The target is a 4Fe-4S ferredoxin from Sutterellaceae.

Target sequence: MAMSITEACIGCGVCLPECPNGAIDTDDSGRYFIRFGLCTECLTVHERPRCLSLCPIPQCIEPSQRRTETKEDLLRKVHRIAIHRAFRALDSAEGN

Starting nanobody, numbered sequentially along the chain: QVQLQESGGGLVQAGGSLRLSCAVSGSLSSNNLMGWYRQAPGKQREFVASIFSFGVTFYRDSVKGRFTISRDNAKNTVYLQMNSLKPEDTAVYYCNAIDFPYYSYYNDDPYWGQGTQVTVSS

Backbone model:
Amino acid sequence: MAMSITEACIGCGVCLPECPNGAIDTDDSGRYFIRFGLCTECLTVHERPRCLSLCPIPQCIEPSQRRTETKEDLLRKVHRIAIHRAFRALDSAEGN
Amino acid sequence: QVQLQESGGGLVQAGGSLRLSCAVSGSLSSNNLMGWYRQAPGKQREFVASIFSFGVTFYRDSVKGRFTISRDNAKNTVYLQMNSLKPEDTAVYYCNAIDFPYYSYYNDDPYWGQGTQVTVSS
Repeated sequence: MAMSITEACIGCGVCLPECPNGAIDTDDSGRYFIRFGLCTECLTVHERPRCLSLCPIPQCIEPSQRRTETKEDLLRKVHRIAIHRAFRALDSAEGN
Repeated sequence: QVQLQESGGGLVQAGGSLRLSCAVSGSLSSNNLMGWYRQAPGKQREFVASIFSFGVTFYRDSVKGRFTISRDNAKNTVYLQMNSLKPEDTAVYYCNAIDFPYYSYYNDDPYWGQGTQVTVSS
């Protein structure tokens, strides 16, 4: 079900470096949001979403209403992200 | 520090079999993903197969049913059993490891081996 950032966010940025998949970004207005396609709810990394554990603001981080994702769906997402990371790392090593 | 060493490549006739090995030196976390990628001359590198430390596997469609990835965690080794080989399987095969957690913000990189050549003759 991925996590989402609500209007309660104060923009402190403490969650940004702690997202395993780099799913947290800012829009054109500078507001933080979580990319649904990159949020795995920290499956394989943490028992609970790290951003939820870190955020000091009540009700700032909540489950997305986009769609329900099973554990199998999340694991396929973890795998897809890992493949993209592997290709990016290879390009960086070759490109210097 | 993790290093990957591939072995088991070579020349084989179409229809034949090879078994690739990837030995891991150093320490991966208890949660990791290891896999095989391949690249033929003049082509883009492509995913072949992967296995999580907890045993779940993924395959490229074109190798499903012919290739089997496995791992022996006690030996810190990942294998790719390649059966029913075809000339289009000819490539350099690379071992890859991704240690969890990884963090895109800190640019943590996966580990790559140097590759092993597989050549399938008709």

Nothing here was measured in a laboratory: the structures are computed, and each outcome comes from a model's assessment of the interface.

The first step changes the binder's L to R at position 33, in CDR1, and D to T at position 109, in CDR3. The result scores far below the starting design, which remains the running best. L33 rests against target H79, while D109 only grazes target R85 and A89. The variant cannot be placed reliably on the target, so its contacts are unknown. A long, charged arginine may fit poorly beside H79, but either change could be responsible.

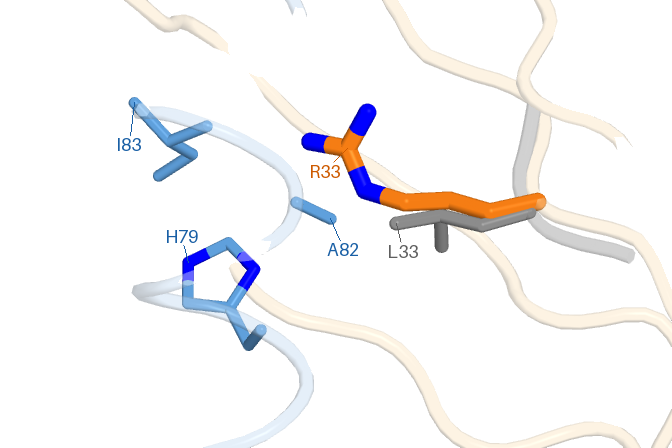
L to R at position 33 near target H79, A82 and I83, with the old side chain gray, the new one orange and target residues blue. In every panel, a dashed line is a polar contact in that particular model; the text counts only contacts that most of the models share.

Changing F to E at position 52, in CDR2, together with Y to I at position 102, in CDR3, is predicted to impair binding severely, and both are dropped. F52 lies against target L75, V78 and H79, and Y102 against target R85. No dependable complex emerges. A carboxylate would be a poor partner for the greasy leucine and valine, although its effect cannot be separated from the loss of the tyrosine.

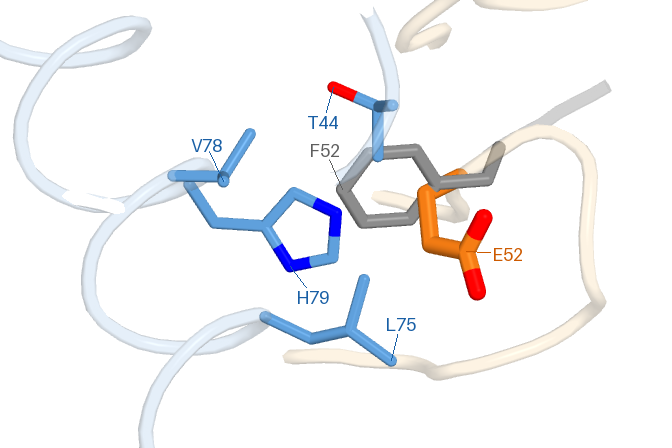
F to E at position 52, with target T44, L75, V78 and H79.

With P to R at position 101 and D to Y at position 108, both in CDR3, predicted affinity increases, and the pair enters the running best. P101 touched target V45, whereas R101 finds no consistent partner. D108 made a hydrogen bond involving the backbone with target R85; Y108 instead leans against that arginine. Binder Y37 also gains contact with target I83, and binder P110 with target A86. Aromatic rings pair well with arginine, which may explain the gain, but removing a proline could also reshape the loop.

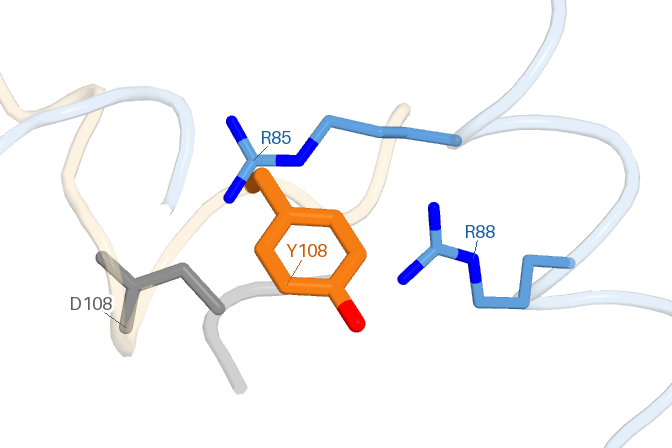
D to Y at position 108, with target R85 and R88.

Next comes F to Y at position 58, in CDR2, which is predicted to be tolerated but brings no gain and is not kept. Both rings sit against target R76 and H79, so the added hydroxyl appears to alter little.

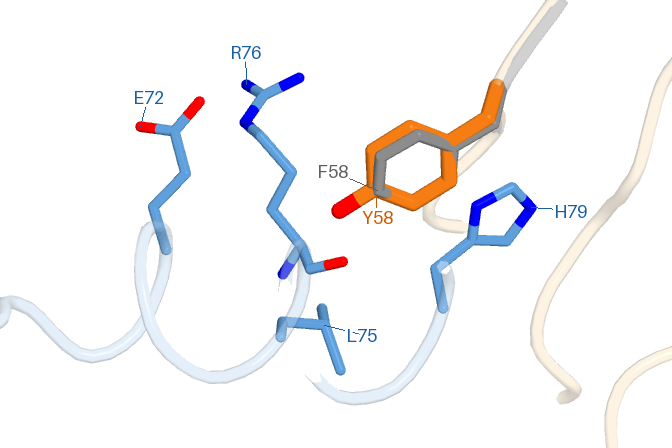
F to Y at position 58, with target E72, L75, R76 and H79.

On its own, F to I at position 52 scores below the running best and is discarded. The phenylalanine covers target L75 and V78, while isoleucine only brushes these and T44. Since both side chains are hydrophobic, the loss suggests that this spot also needs the reach and broad face of a ring.

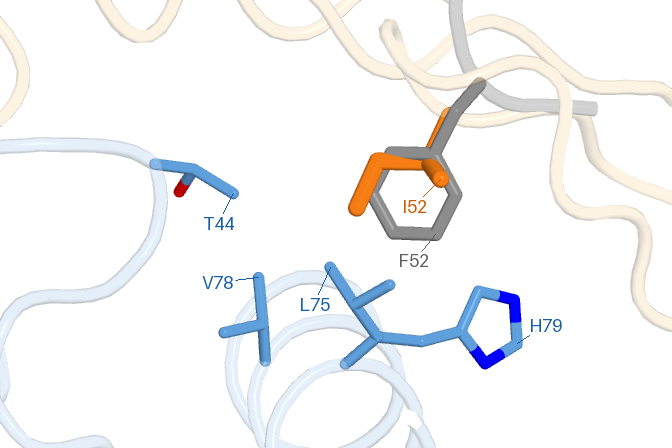
F to I at position 52, with target T44, L75, V78 and H79.

Changing S to L at position 50, in CDR2, is predicted to be highly damaging, so serine stays. S50 forms a hydrogen bond with target H79, and with leucine the model finds no convincing arrangement of the two proteins. Leucine's side chain cannot make that bond and needs more room, so it probably removes a polar partner while crowding the histidine.

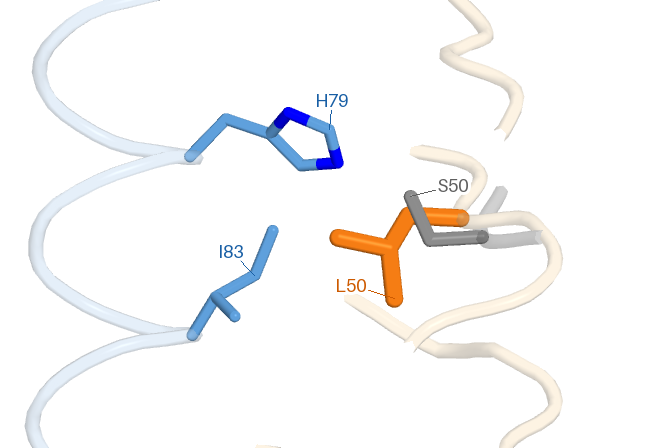
S to L at position 50, with target H79 and I83.

Predicted affinity decreases with S to E at position 104, in CDR3, and the change is set aside. In the running best, S104 has a backbone-mediated hydrogen bond with target R85. Glutamate might seem a natural match for arginine, yet E104 holds no lasting contact with the target. Binder Y105 also loses target G22, and binder Y37 loses target I83. The larger, charged side chain may disturb how the loop sits.

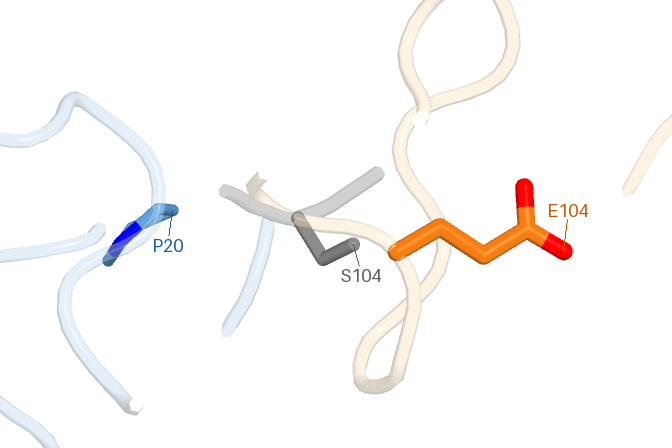
S to E at position 104, with target P20.

The change from N to L at position 96, at the base of CDR3, is predicted to improve binding and is carried forward. Asparagine only skims target A86, while leucine lightly meets I83, A86 and L90, a nonpolar strip on the target helix. In the framework, binder Y37 trades target I83 for L90, and binder R45 gains a salt bridge with target D91. Binder Y105 adds a hydrogen bond between its backbone and that of target P20. Leucine plausibly suits the strip better than a polar amide and lets its neighbors settle.

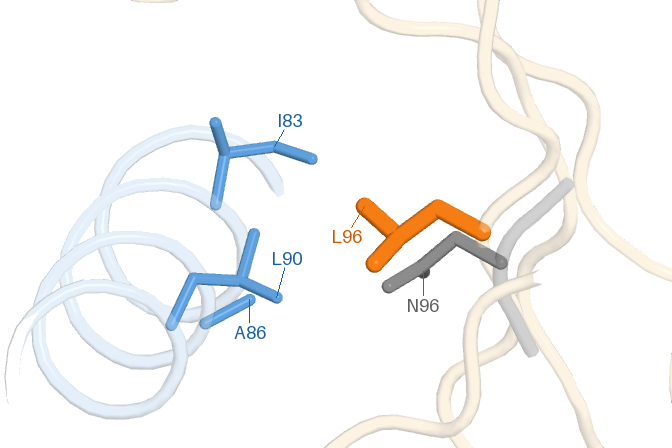
N to L at position 96, with target I83, A86 and L90.

Two CDR3 changes, I to L at position 98 and Y to I at position 106, together score far below the running best, and neither is retained. L98 keeps the contact with target A82 and adds A86. Where Y106 grazed target P17, I106 meets N21 and makes a hydrogen bond through the backbone with R85. Other contacts appear too, but binder F52 loses target L75, and binder F100 loses target T44 and V78. These aromatic contacts may be worth more than the new ones, though it is unclear which change disrupts them.

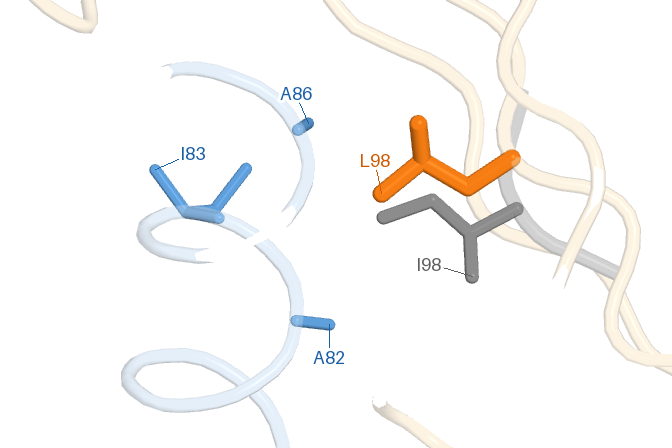
I to L at position 98, with target A82, I83 and A86.

Combining V to I at position 56 with F to Y at position 58, both in CDR2, leaves predicted affinity about level, and the running best stands. Isoleucine, like valine, only just reaches target L75, and the ring at 58 stays against target R76 and H79. These conservative changes seem to preserve the same fit.

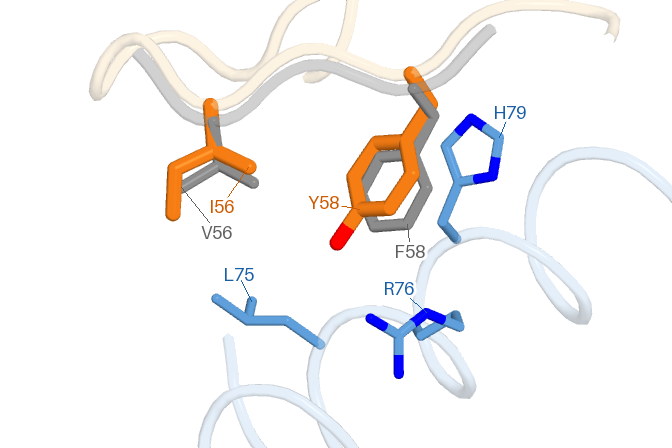
V to I at position 56 and F to Y at position 58, with target L75, R76 and H79.

F to Y at position 58, now made alone on the design carrying L96, again scores about the same and is not adopted. The tyrosine keeps the ring contacts and adds a hydrogen bond to the backbone of target R76, while binder L96 sits more firmly on target A86. The bond brings no evident benefit, perhaps because it merely replaces one with water.

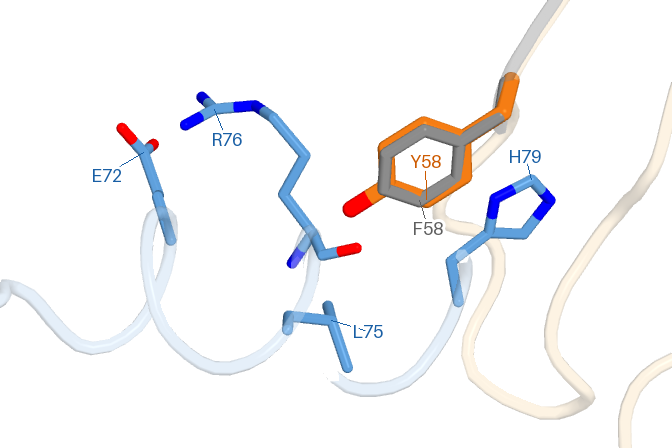
F to Y at position 58, with target E72, L75, R76 and H79.

A smaller, polar replacement, F to N at position 58, is predicted to be tolerated, with no advantage that would displace phenylalanine. Asparagine retains contact with target H79 but gives up R76. Taken with the tyrosine results, this suggests that neither the ring nor its contact with R76 contributes much.

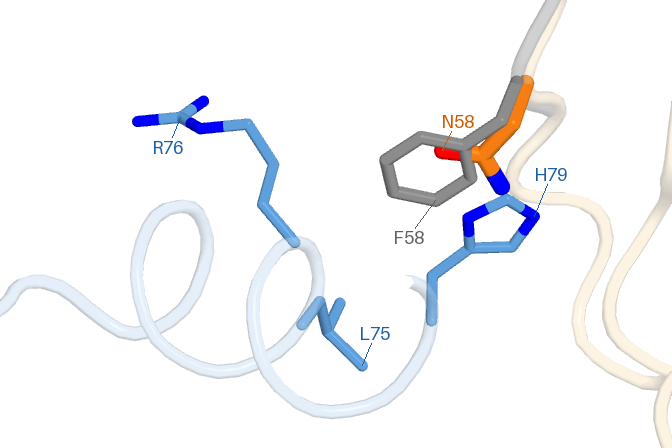
F to N at position 58, with target L75, R76 and H79.

Making F to Y at position 100 and Y to R at position 103, both in CDR3, is predicted to impair binding, and the pair is dropped. F100 nestles against target T44 and V78, whereas Y100 makes only glancing contact there and with V45 and A82. Y103 lies against target V45 and R85 and hydrogen-bonds to the latter; R103 has no stable partner. Binder S104 also loses its bond to R85. Repulsion between the arginines or a poorly accommodated hydroxyl at 100 could each contribute.

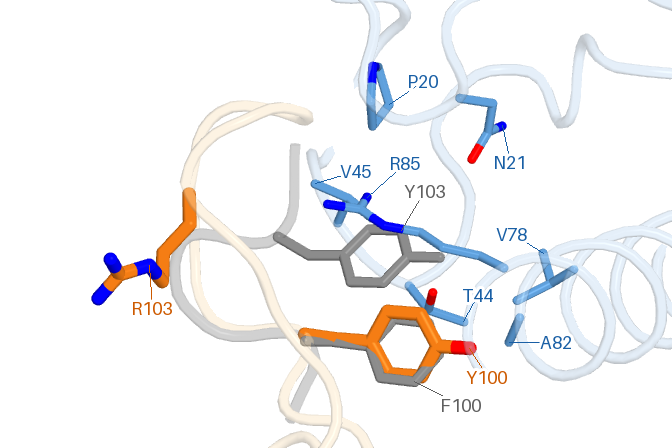
F to Y at position 100 and Y to R at position 103, with target P20, N21, T44, V45, V78, A82 and R85.

Y to D at position 103, made alone, scores below the running best and is also left behind. Despite a charge opposite to that of target R85, aspartate keeps none of the tyrosine's contacts. Binder F100, S104 and Y105 also lose links to target T44, R85 and P20, respectively. With neither charged replacement engaging the target, tyrosine's combination of ring and hydroxyl probably helps hold this part of CDR3 in place.

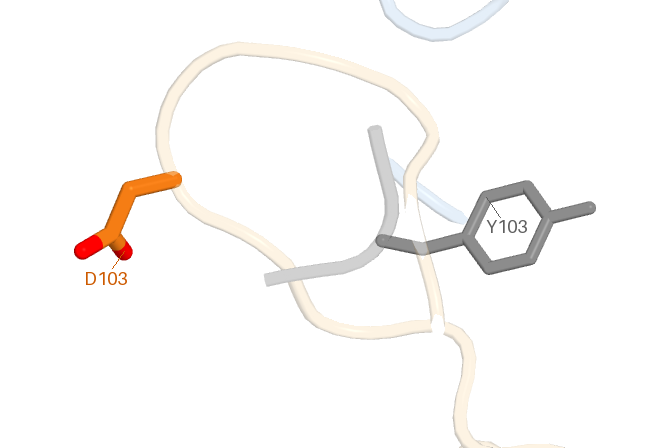
Y to D at position 103, with the old binder laid onto the new pose and no target residue close enough to be drawn.

Changing F to D at position 54, in CDR2, has little effect on predicted affinity and is not taken up. The phenylalanine touches target T44 and L75, while aspartate makes no persistent contact. Binder N31 picks up T44, which may compensate, or the ring may simply contribute less than that of nearby F52.

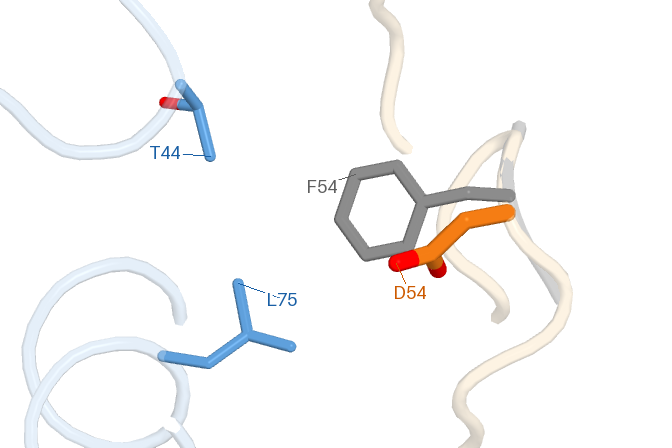
F to D at position 54, with target T44 and L75.

The step from Y to F at position 106 is predicted to be neutral, so tyrosine remains. Either ring makes only faint contact with target P17, and the hydroxyl appears to have no important role.

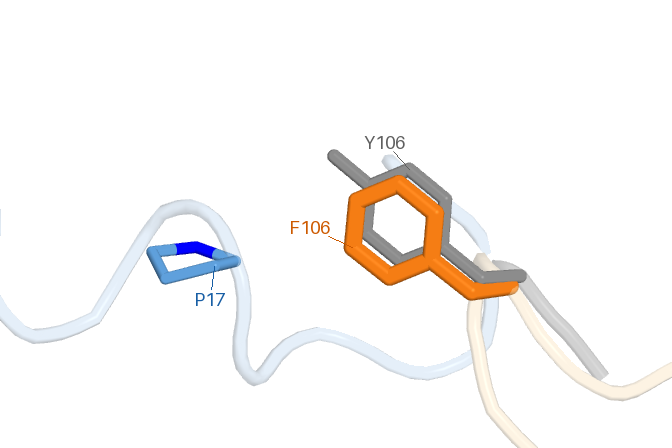
Y to F at position 106, with target P17.

Y to N at position 105, in CDR3, is predicted to be advantageous and joins the running best. Asparagine preserves the main-chain hydrogen bond with target P20 and the contact with G22. The bond to target R85, previously made through the backbone, now appears to use the side chain. Binder L96 firms up against target A86, although binder Y103 no longer lies against R85 and S104 loses its bond to it. A compact amide may suit the space between the target's loop and R85 better than a bulky ring.

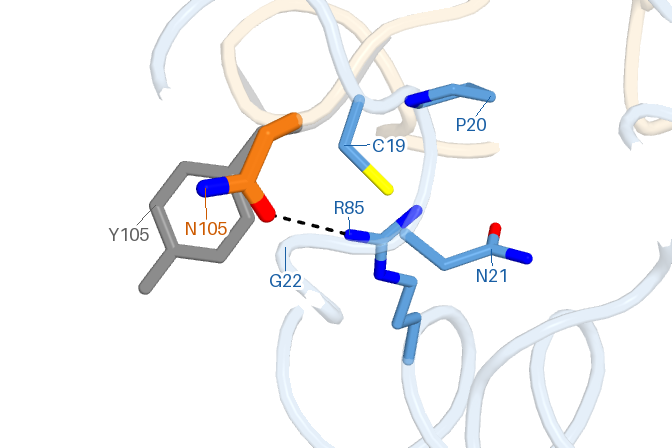
Y to N at position 105, with target C19, P20, N21, G22 and R85.

With L to I at position 96, the design scores about level with the running best, and leucine is retained. Leucine sits against target A86, while isoleucine lightly touches A86 and L90. Nonpolar character seems to matter more here than the exact branching.

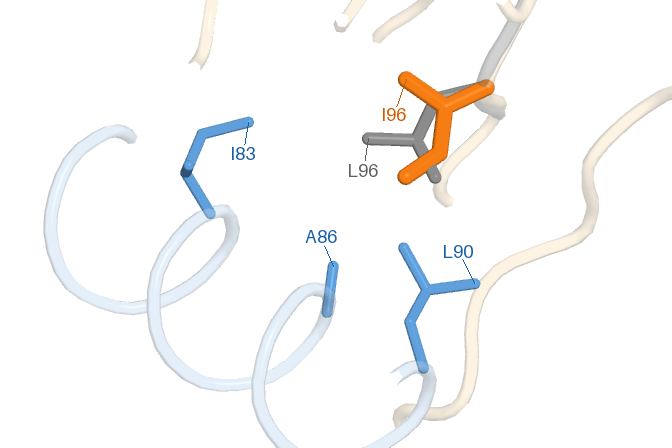
L to I at position 96, with target I83, A86 and L90.

The best design overall carries N to L at position 96, P to R at position 101, Y to N at position 105 and D to Y at position 108. It scores far above the starting design, and its interface is predicted with confidence.

Final sequence: QVQLQESGGGLVQAGGSLRLSCAVSGSLSSNNLMGWYRQAPGKQREFVASIFSFGVTFYRDSVKGRFTISRDNAKNTVYLQMNSLKPEDTAVYYCLAIDFRYYSNYNYDPYWGQGTQVTVSS

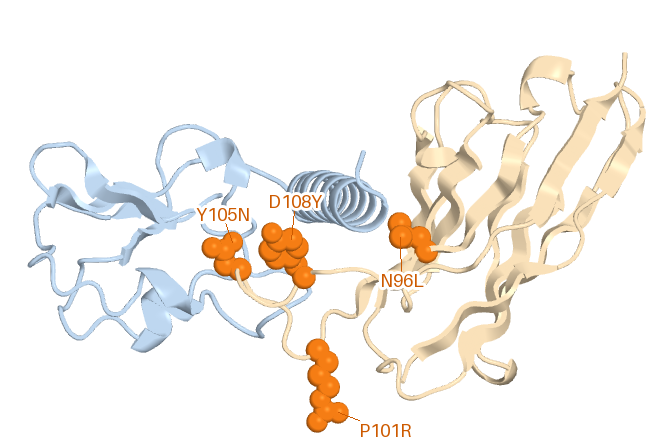
The whole final complex, with the target pale blue, the binder pale orange and side chains that differ from the start as orange spheres.

For this target, the predictions favor a largely hydrophobic binder surface along the helix from L75 to E94, with a few well-placed polar groups. Around target L75, V78 and H79, they favor a broad aromatic ring at binder position 52 and a small hydrogen-bonding serine at 50. Farther along, target I83, A86 and L90 suit leucine or isoleucine at binder position 96. Framework residues Y37, F47 and W112 also cover the helix, and R45 forms salt bridges with target D91 and E94, although none of these was varied.

Around target R85 and the adjoining loops, the predictions favor uncharged CDR3 partners: tyrosine at 103, asparagine at 105 and serine at 104. Tyrosine at 108 fits this pattern, though it was only tested together with arginine at 101. Binder positions 54 and 58 allow more freedom, and 56 and 106 accept the conservative replacements tried.

The changes to avoid are leucine at 50, a smaller side chain at 52, and acidic residues at 103 or 104, even with target R85 nearby. Binder L33, I98 and F100 are also safest left alone, with the caution that each was changed only as part of a pair predicted to weaken binding.